The surface this binder covered was a patch of helices and loops on a NadR/Ttd14 AAA domain-containing protein from the Terrabacteria group. The helices supplied aromatic rings, aliphatic side chains and several glutamates, while the loops added an arginine, two asparagines and more nonpolar surface.

Target sequence: MVKKYVLTGGPGAGKTSLLIYLEMLGELTIREASEDLIRYQHALGVAPRLDPNFEEKVLKLQLSRERNISPTWHRVFLDRGLLDVLGYYQFLNINPSELMQSVIQRLQQEKVYEKIFLIEHQRVIETTSIRIENIEQALYIEKLQAENYKQFGYEVIRIPFDSVKVRTEMILSNL

The binder was a nanobody of 113 residues, with three variable loops (CDR1, CDR2 and CDR3) on a supporting framework.

Starting sequence: DVQLQASGGGSVQAGGSLRLSCVASQNVSRFFNVGWYRQVPGSQRERVALIALGQIRLAGSVEGRFTISRDNAKNSIYLQMNNLKPEDSAVYYCRALKYKHYWGQGTQVTVSS

Predicted structure:
Amino acid sequence: MVKKYVLTGGPGAGKTSLLIYLEMLGELTIREASEDLIRYQHALGVAPRLDPNFEEKVLKLQLSRERNISPTWHRVFLDRGLLDVLGYYQFLNINPSELMQSVIQRLQQEKVYEKIFLIEHQRVIETTSIRIENIEQALYIEKLQAENYKQFGYEVIRIPFDSVKVRTEMILSNL
Amino acid sequence: DVQLQASGGGSVQAGGSLRLSCVASQNVSRFFNVGWYRQVPGSQRERVALIALGQIRLAGSVEGRFTISRDNAKNSIYLQMNNLKPEDSAVYYCRALKYKHYWGQGTQVTVSS
């Protein structure tokens, strides 16, 4: 059975560069569904984050991608998992759809992911800049994501801020 | 802790307008997200409008009719409601997120046909 490894965390934690580095090492990866949906909707001339159904479309795309993982793959690294989508439902205070409810029920009954890696944001020394407010929100989302995976019975392995190479070595040594 | 005080409800005929206000005891620019919700008796509280992640989200039923905004100088969050319909009748609540969820007390909106 293919082993699915999730990289989770807040926005701006460096997950994209880690996934690119893993790909360069020959690992299979799945890109973040929300990023691709934004790109797709932009190409259509639609304002992605103004779409009231955006998070539901992200959920559907994530489910499709996870369902299409080849059973012949040994392992795959995911840029966010299904519980990351739940975290955004909670952050945005969206009532769970029937689809989201069914996903929650399945994940309560089944272990879908092998391990969860929390890609920690850089902890910033306090300043009076706008950057501090953006970091506070990113850290809040990071914590929310980690708490959701823990509540669903996953061990969450923390990957502290460091160079891409060091963080990748931490991930690969904890498979 | 944060206190939210909602006001501006009242009775209006269909097609009318109301502006709801929510005054916060702290700087509204520091909230991660802010929004307006409504509830009719026997139903779940539903989201009407939200400011989050630098963007505005509106329920489909109020799109084009309602507008949400912030005024940082007045520590206030507003819901401008235009072209009101009887189905908009509800108790309206403001909400903010900053590590905790904060709710205002409700303000009644009644739209008569």

Positions are counted straight along each chain, with no antibody numbering scheme. Every structure and outcome here was computed, and none was measured. The starting design, which served as the first lead, had no reliably predicted position on the target.

## Mutant 1: Q55N and K98Y

Introduced into the starting design, Q55N and K98Y produced a large gain in predicted binding. The nanobody now took a defined position, with Asn55 in CDR2 against target Arg49 and Tyr98 in CDR3 hydrogen-bonded to target Glu136. Neither edit could be credited alone, and both were carried forward in the current lead.

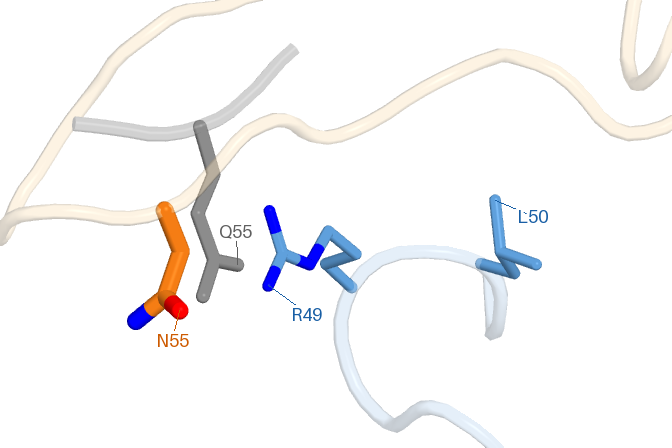
Q55N near target Arg49 and Leu50, with the old side chain in gray, the new one in orange and target residues in blue. Each close-up shows one of several predicted models, with close polar atoms joined by dashes; only those that persist from model to model count as bonds in the text.

## Mutant 2: Y99R

For the Y99R mutant, predicted binding strength shrank. Tyr99 in CDR3 had rested against target Tyr140, which the arginine only grazed. A flexible, charged chain probably made a poorer partner for that ring.

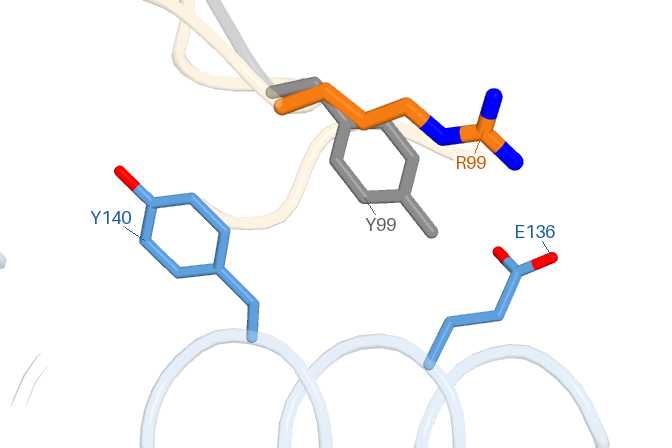
Y99R beside target Glu136 and Tyr140.

## Mutant 3: Y99P

The binder bearing Y99P was predicted to stick worse than the current lead. Proline still packed against target Tyr140, so contact alone was not enough. Its small ring may have been a poor substitute for an aromatic face, or it may have constrained CDR3.

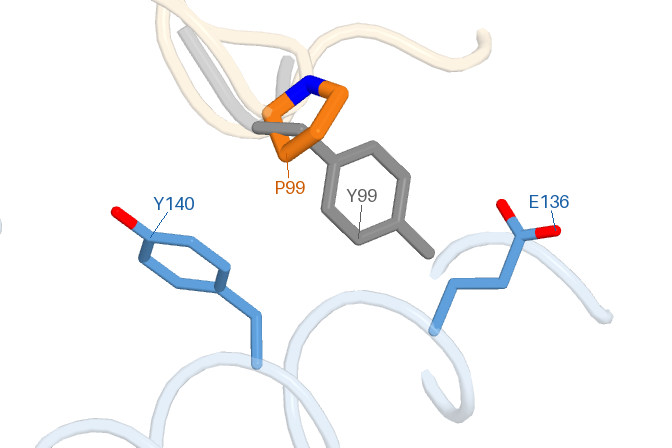
Y99P beside target Glu136 and Tyr140.

## Mutant 4: L58Y

With L58Y installed, the nanobody was modelled as a roughly equivalent binder. Leu58 in CDR2 had brushed target Leu50 and Pro52, and tyrosine brushed only Pro52. Such marginal contact seemed to matter little, and the edit was not kept.

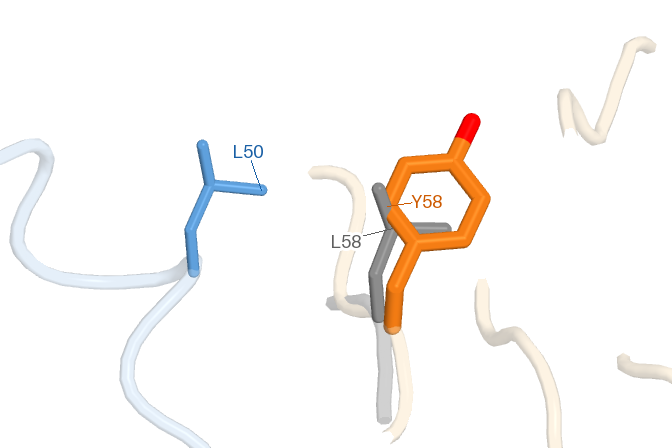
L58Y near target Leu50.

## Mutant 5: L53V and R57Q

Together, L53V and R57Q produced a large loss in predicted binding, leaving no dependable placement. In CDR2, Leu53 had packed against target Tyr88 and Phe91, while Arg57 lay against target Arg49 and formed a salt bridge with Glu55. Valine has less reach and glutamine has no charge, so either could have been responsible.

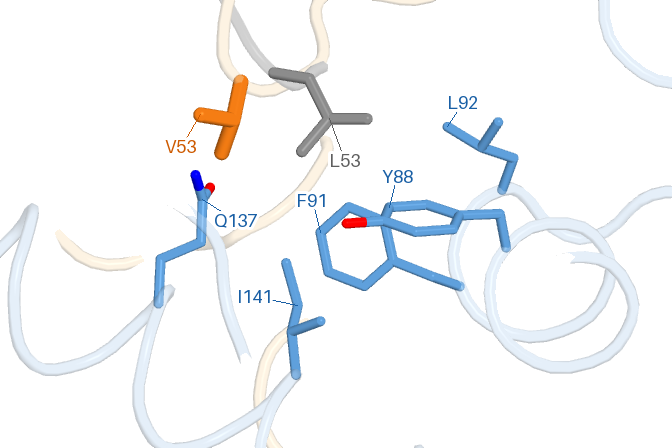
L53V laid onto the earlier design's pose, near target Tyr88, Phe91 and Leu92.

## Mutant 6: S29D and Y98R

For the mutant combining S29D and Y98R, computed binding weakened and the docking became uncertain. Ser29 in CDR1 had hydrogen-bonded to target Glu133, as binder Tyr98 had to target Glu136. Aspartate may have been repelled by the glutamate, but its effect could not be separated from the loss of the tyrosine.

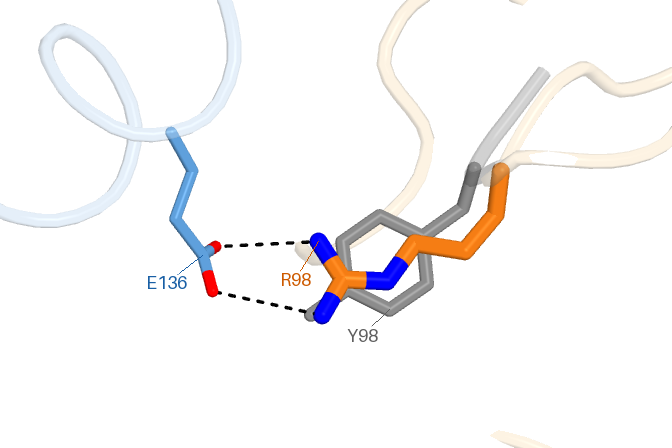
Y98R beside target Glu136.

## Mutant 7: L58I and Y98N

The binder bearing L58I and Y98N was expected to stick far worse than the current lead, and could not be placed reliably. Its Leu58 had only skimmed target Leu50 and Pro52, whereas its Tyr98 had hydrogen-bonded to Glu136. That made the shorter Asn98 the likelier cause, though it was not tested alone.

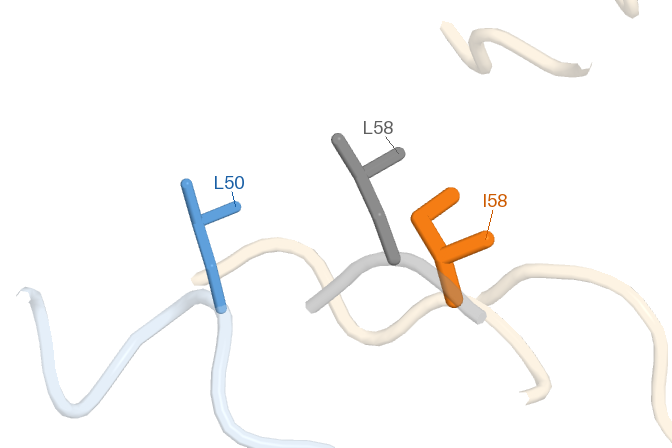
L58I near target Leu50.

## Mutant 8: L97D, Y98R and Y99G

With L97D, Y98R and Y99G installed, the nanobody was predicted to be a far inferior binder, with no settled position. This stretch of CDR3 had held target Phe91 and Tyr140 through Leu97, Glu136 through Tyr98, and Tyr140 again through Tyr99. Two charges and a glycine probably offered too little nonpolar surface for the target's rings.

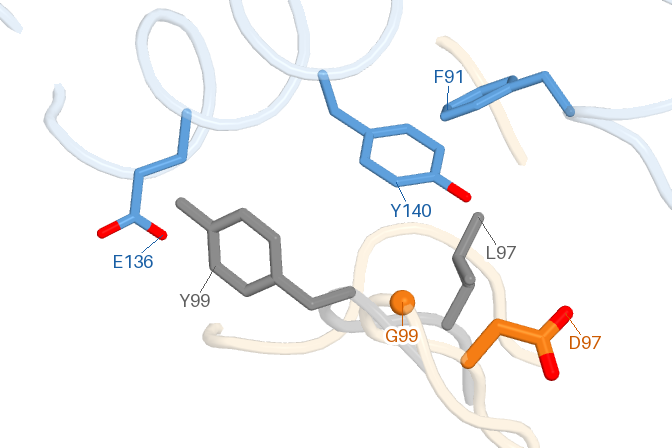
L97D and Y99G with target Phe91, Glu136 and Tyr140.

## Mutant 9: F31L, R95Y and K100E

Introduced into the current lead, F31L, R95Y and K100E produced a large gain in predicted binding, and all three were kept. Tyr95 in CDR3 packed against target Asn93, as arginine had. Binder positions 31 and 100 made no lasting target contact before or after.

The new contacts appeared elsewhere: binder Asn33 met target Phe91, binder Arg57 met target Leu92, and binder Tyr99 hydrogen-bonded to target Glu136. The loops may have settled differently, but the contacts did not reveal which edit mattered.

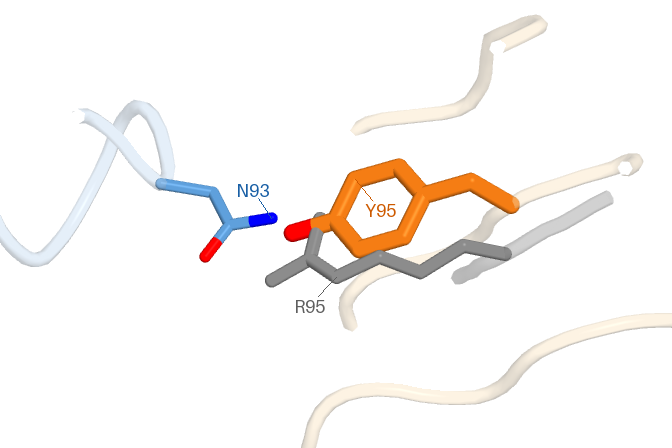
R95Y beside target Asn93.

## Mutant 10: L97G

For the L97G mutant, modelled binding strength shrank sharply. Leu97 in CDR3 had packed against target Phe91, and with glycine there no convincing complex emerged. Removing the side chain probably cost hydrophobic packing and may also have loosened the loop.

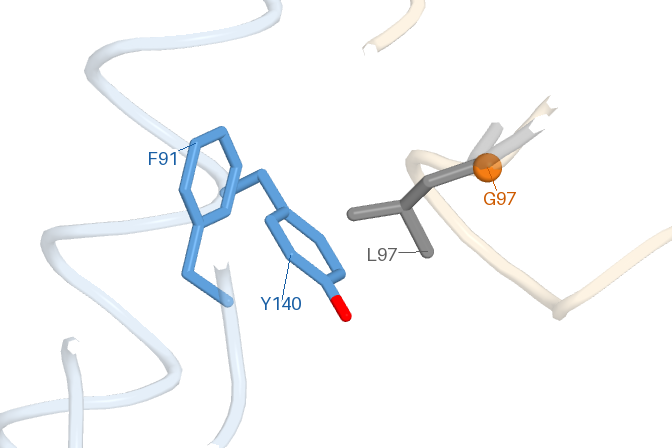
L97G laid onto the earlier design's pose, near target Phe91 and Tyr140.

## Mutant 11: F32M, L50W and Y95S

The binder bearing F32M, L50W and Y95S was predicted to stick far worse than the current lead, and its position became uncertain. Phe32 in CDR1 had nestled among target Phe91, Glu136, Gln137 and Tyr140. The binder's own Leu50, in CDR2, had grazed target Leu92, and its Tyr95 had leaned on Asn93. Losing either ring, or crowding the interface with tryptophan, could have explained the drop.

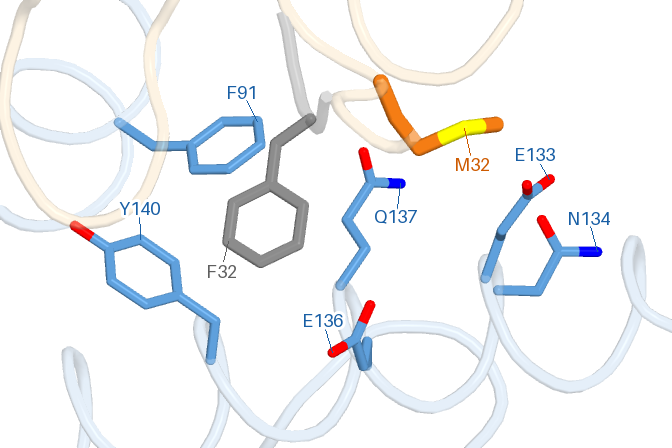
F32M laid onto the earlier design's pose, among target Phe91, Glu136, Gln137 and Tyr140.

## Mutant 12: L53D and Y98R

With L53D and Y98R installed, the nanobody was computed to be an inferior binder. Asp53 traded packing against target Tyr88 and Phe91 for a hydrogen bond to Gln137. Binder Arg98 replaced tyrosine's hydrogen bond and packing at target Glu136 with a salt bridge, and binder Arg30 gained another with Glu133. Meanwhile, binder Phe32 lost target Phe91, and Tyr99 lost its bond to Glu136. The new polar contacts apparently did not repay what was lost.

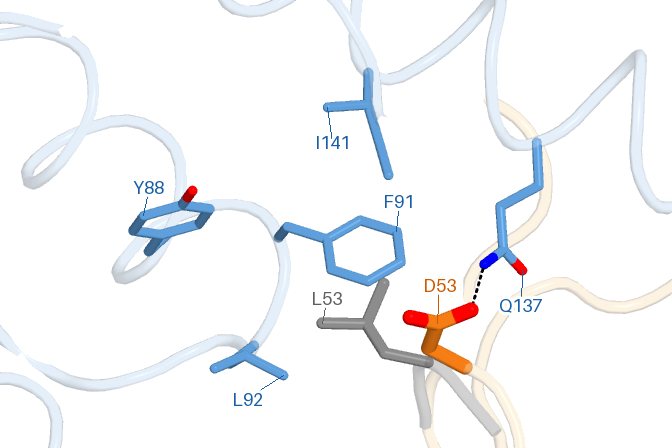
L53D among target Tyr88, Phe91 and Gln137.

## Mutant 13: Y95F

Introduced into the current lead, Y95F produced a loss in predicted binding. Without the hydroxyl, the ring no longer stayed against target Asn93, and binder Tyr99 lost its hydrogen bond to target Glu136. Tyrosine's polar tip may have helped seat the ring beside the asparagine.

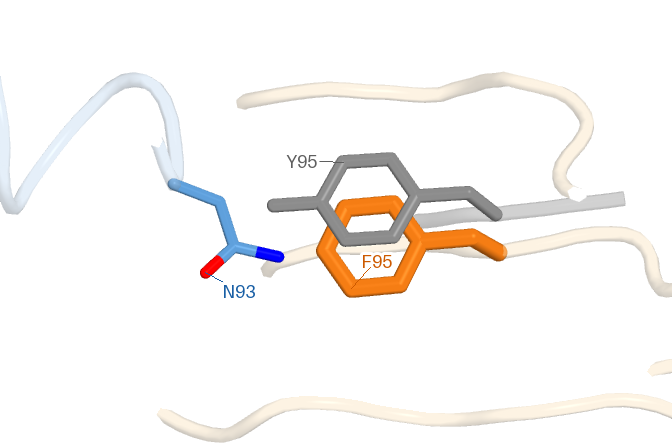
Y95F beside target Asn93.

## Mutant 14: Y98N and Y99H

For the mutant carrying Y98N and Y99H, predicted binding fell steeply. Binder His99 still packed against target Tyr140, but both tyrosines' hydrogen bonds to Glu136 were gone, and Asn98 made no stable contact. The shorter side chains probably could not reach the glutamate.

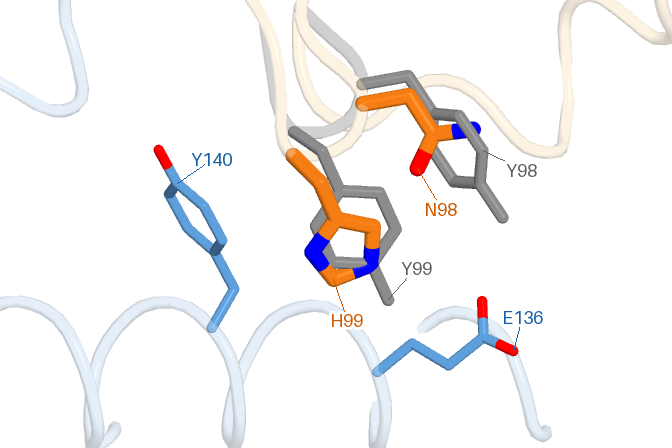
Y98N and Y99H with target Glu136 and Tyr140.

## Mutant 15: S29P

The binder bearing S29P was expected to stick worse than the current lead. Its Ser29 had hydrogen-bonded to target Glu133, whereas proline, which has no donor to offer, only brushed it. Binder Leu53 also lost target Tyr88, suggesting a shift beyond CDR1.

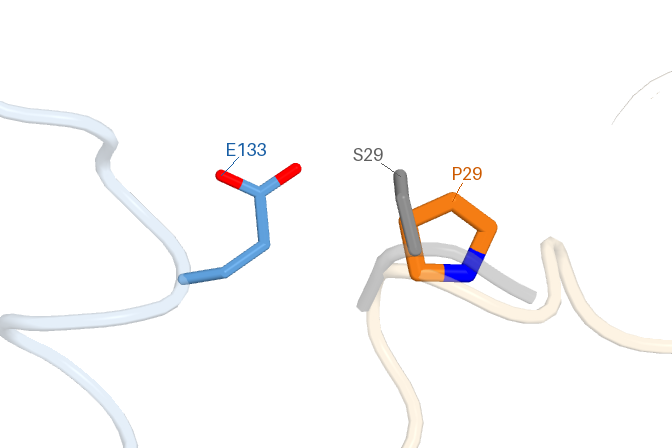
S29P beside target Glu133.

## Mutant 16: L53D, L97I and Y99W

With L53D, L97I and Y99W installed, the nanobody was modelled as a far inferior binder. Asp53 again left the target's rings for Gln137, and Ile97 touched target Tyr140 in place of Phe91. Trp99 spread across target Glu136, Leu139 and Tyr140 without tyrosine's hydrogen bond, and binder Arg57 lost target Leu92. Poorer packing around Phe91 was a plausible cause, though no edit was isolated.

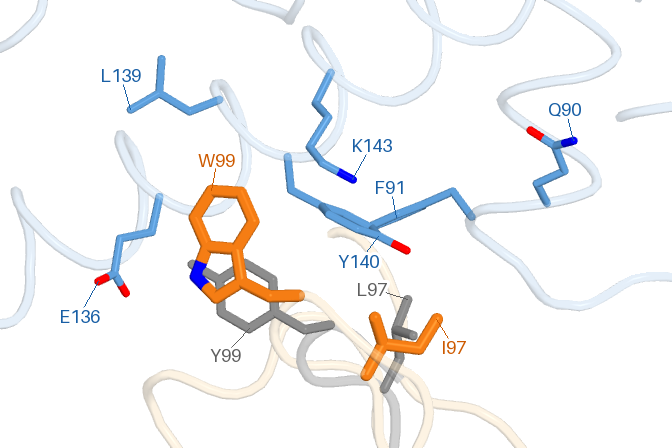
L97I and Y99W among target Phe91, Glu136, Leu139 and Tyr140.

## Mutant 17: Y95N

Made in the current lead, Y95N produced a loss in computed binding. The asparagine did not maintain contact with target Asn93, and the contacts that binder Asn33, Arg57 and Tyr99 had gained in mutant 9 disappeared. Taken with Y95F, this suggested that neither a ring nor a polar group alone could replace tyrosine.

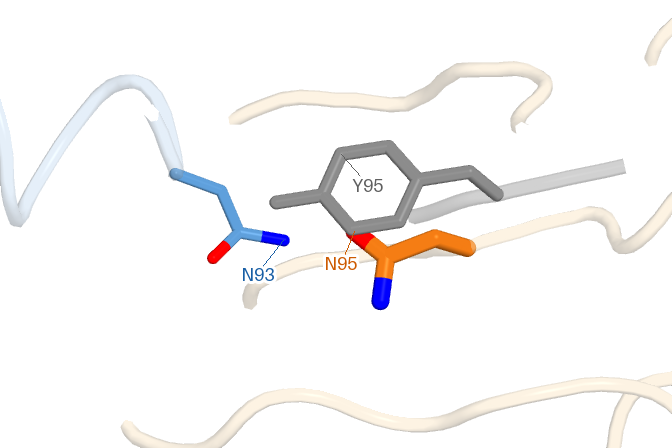
Y95N beside target Asn93.

## Mutant 18: L50S

For the L50S mutant, predicted binding strength grew, and the edit was kept. Binder Leu50 had only grazed target Leu92, and serine made no persistent contact at all. Nearby, binder Asn33 exchanged packing against target Phe91 for a hydrogen bond to the Leu92 backbone.

In the framework, Gln44 gained a hydrogen bond to target Asn95, while Arg47 gave up its bond to the Leu92 backbone and packed against target Ile94. The smaller residue may have let this face settle against the target's loop, outweighing the loss of binder Tyr99's bond to Glu136.

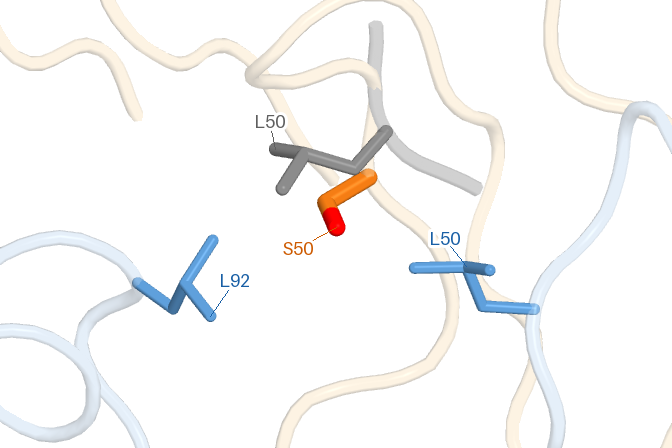
The binder's L50S edit near target Leu50 and Leu92.

## What this target wants from a binder

The best design overall was mutant 18, carrying F31L, L50S, Q55N, R95Y, K98Y and K100E. It had a confidently modelled interface and was predicted to bind far better than the start.

Final sequence: DVQLQASGGGSVQAGGSLRLSCVASQNVSRLFNVGWYRQVPGSQRERVASIALGNIRLAGSVEGRFTISRDNAKNSIYLQMNNLKPEDSAVYYCYALYYEHYWGQGTQVTVSS

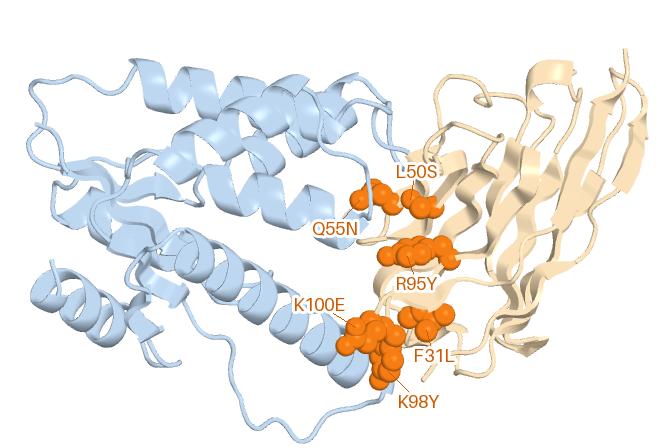
The whole final complex, with the target in pale blue, the binder in pale orange and side chains that differ from the start as orange spheres.

The predictions favored hydrophobic and aromatic cover for target Phe91 and Tyr140, supplied by binder Phe32, Leu53, Leu97 and Tyr99. Single edits supported Leu97 and Tyr99, while the case for the other two rested on combined edits. At the acidic edge, they favored neutral hydrogen-bond donors: Ser29 for target Glu133 and, less directly tested, Tyr98 for Glu136.

Along the target stretch from Leu92 to Asn95, the preferred binder had tyrosine at its position 95 and a small serine at 50, with Asn33 and framework Tyr37, Gln44 and Arg47 completing the contact. Binder Arg30, Arg57 and Glu63 formed salt bridges with target Glu136, Glu55 and Arg49, respectively, though none was tested alone.

The predictions argued against proline at binder positions 29 and 99, glycine at 97, shortening the CDR3 tyrosines, and replacing nonpolar packing with charged residues, even when new hydrogen bonds or salt bridges came with them.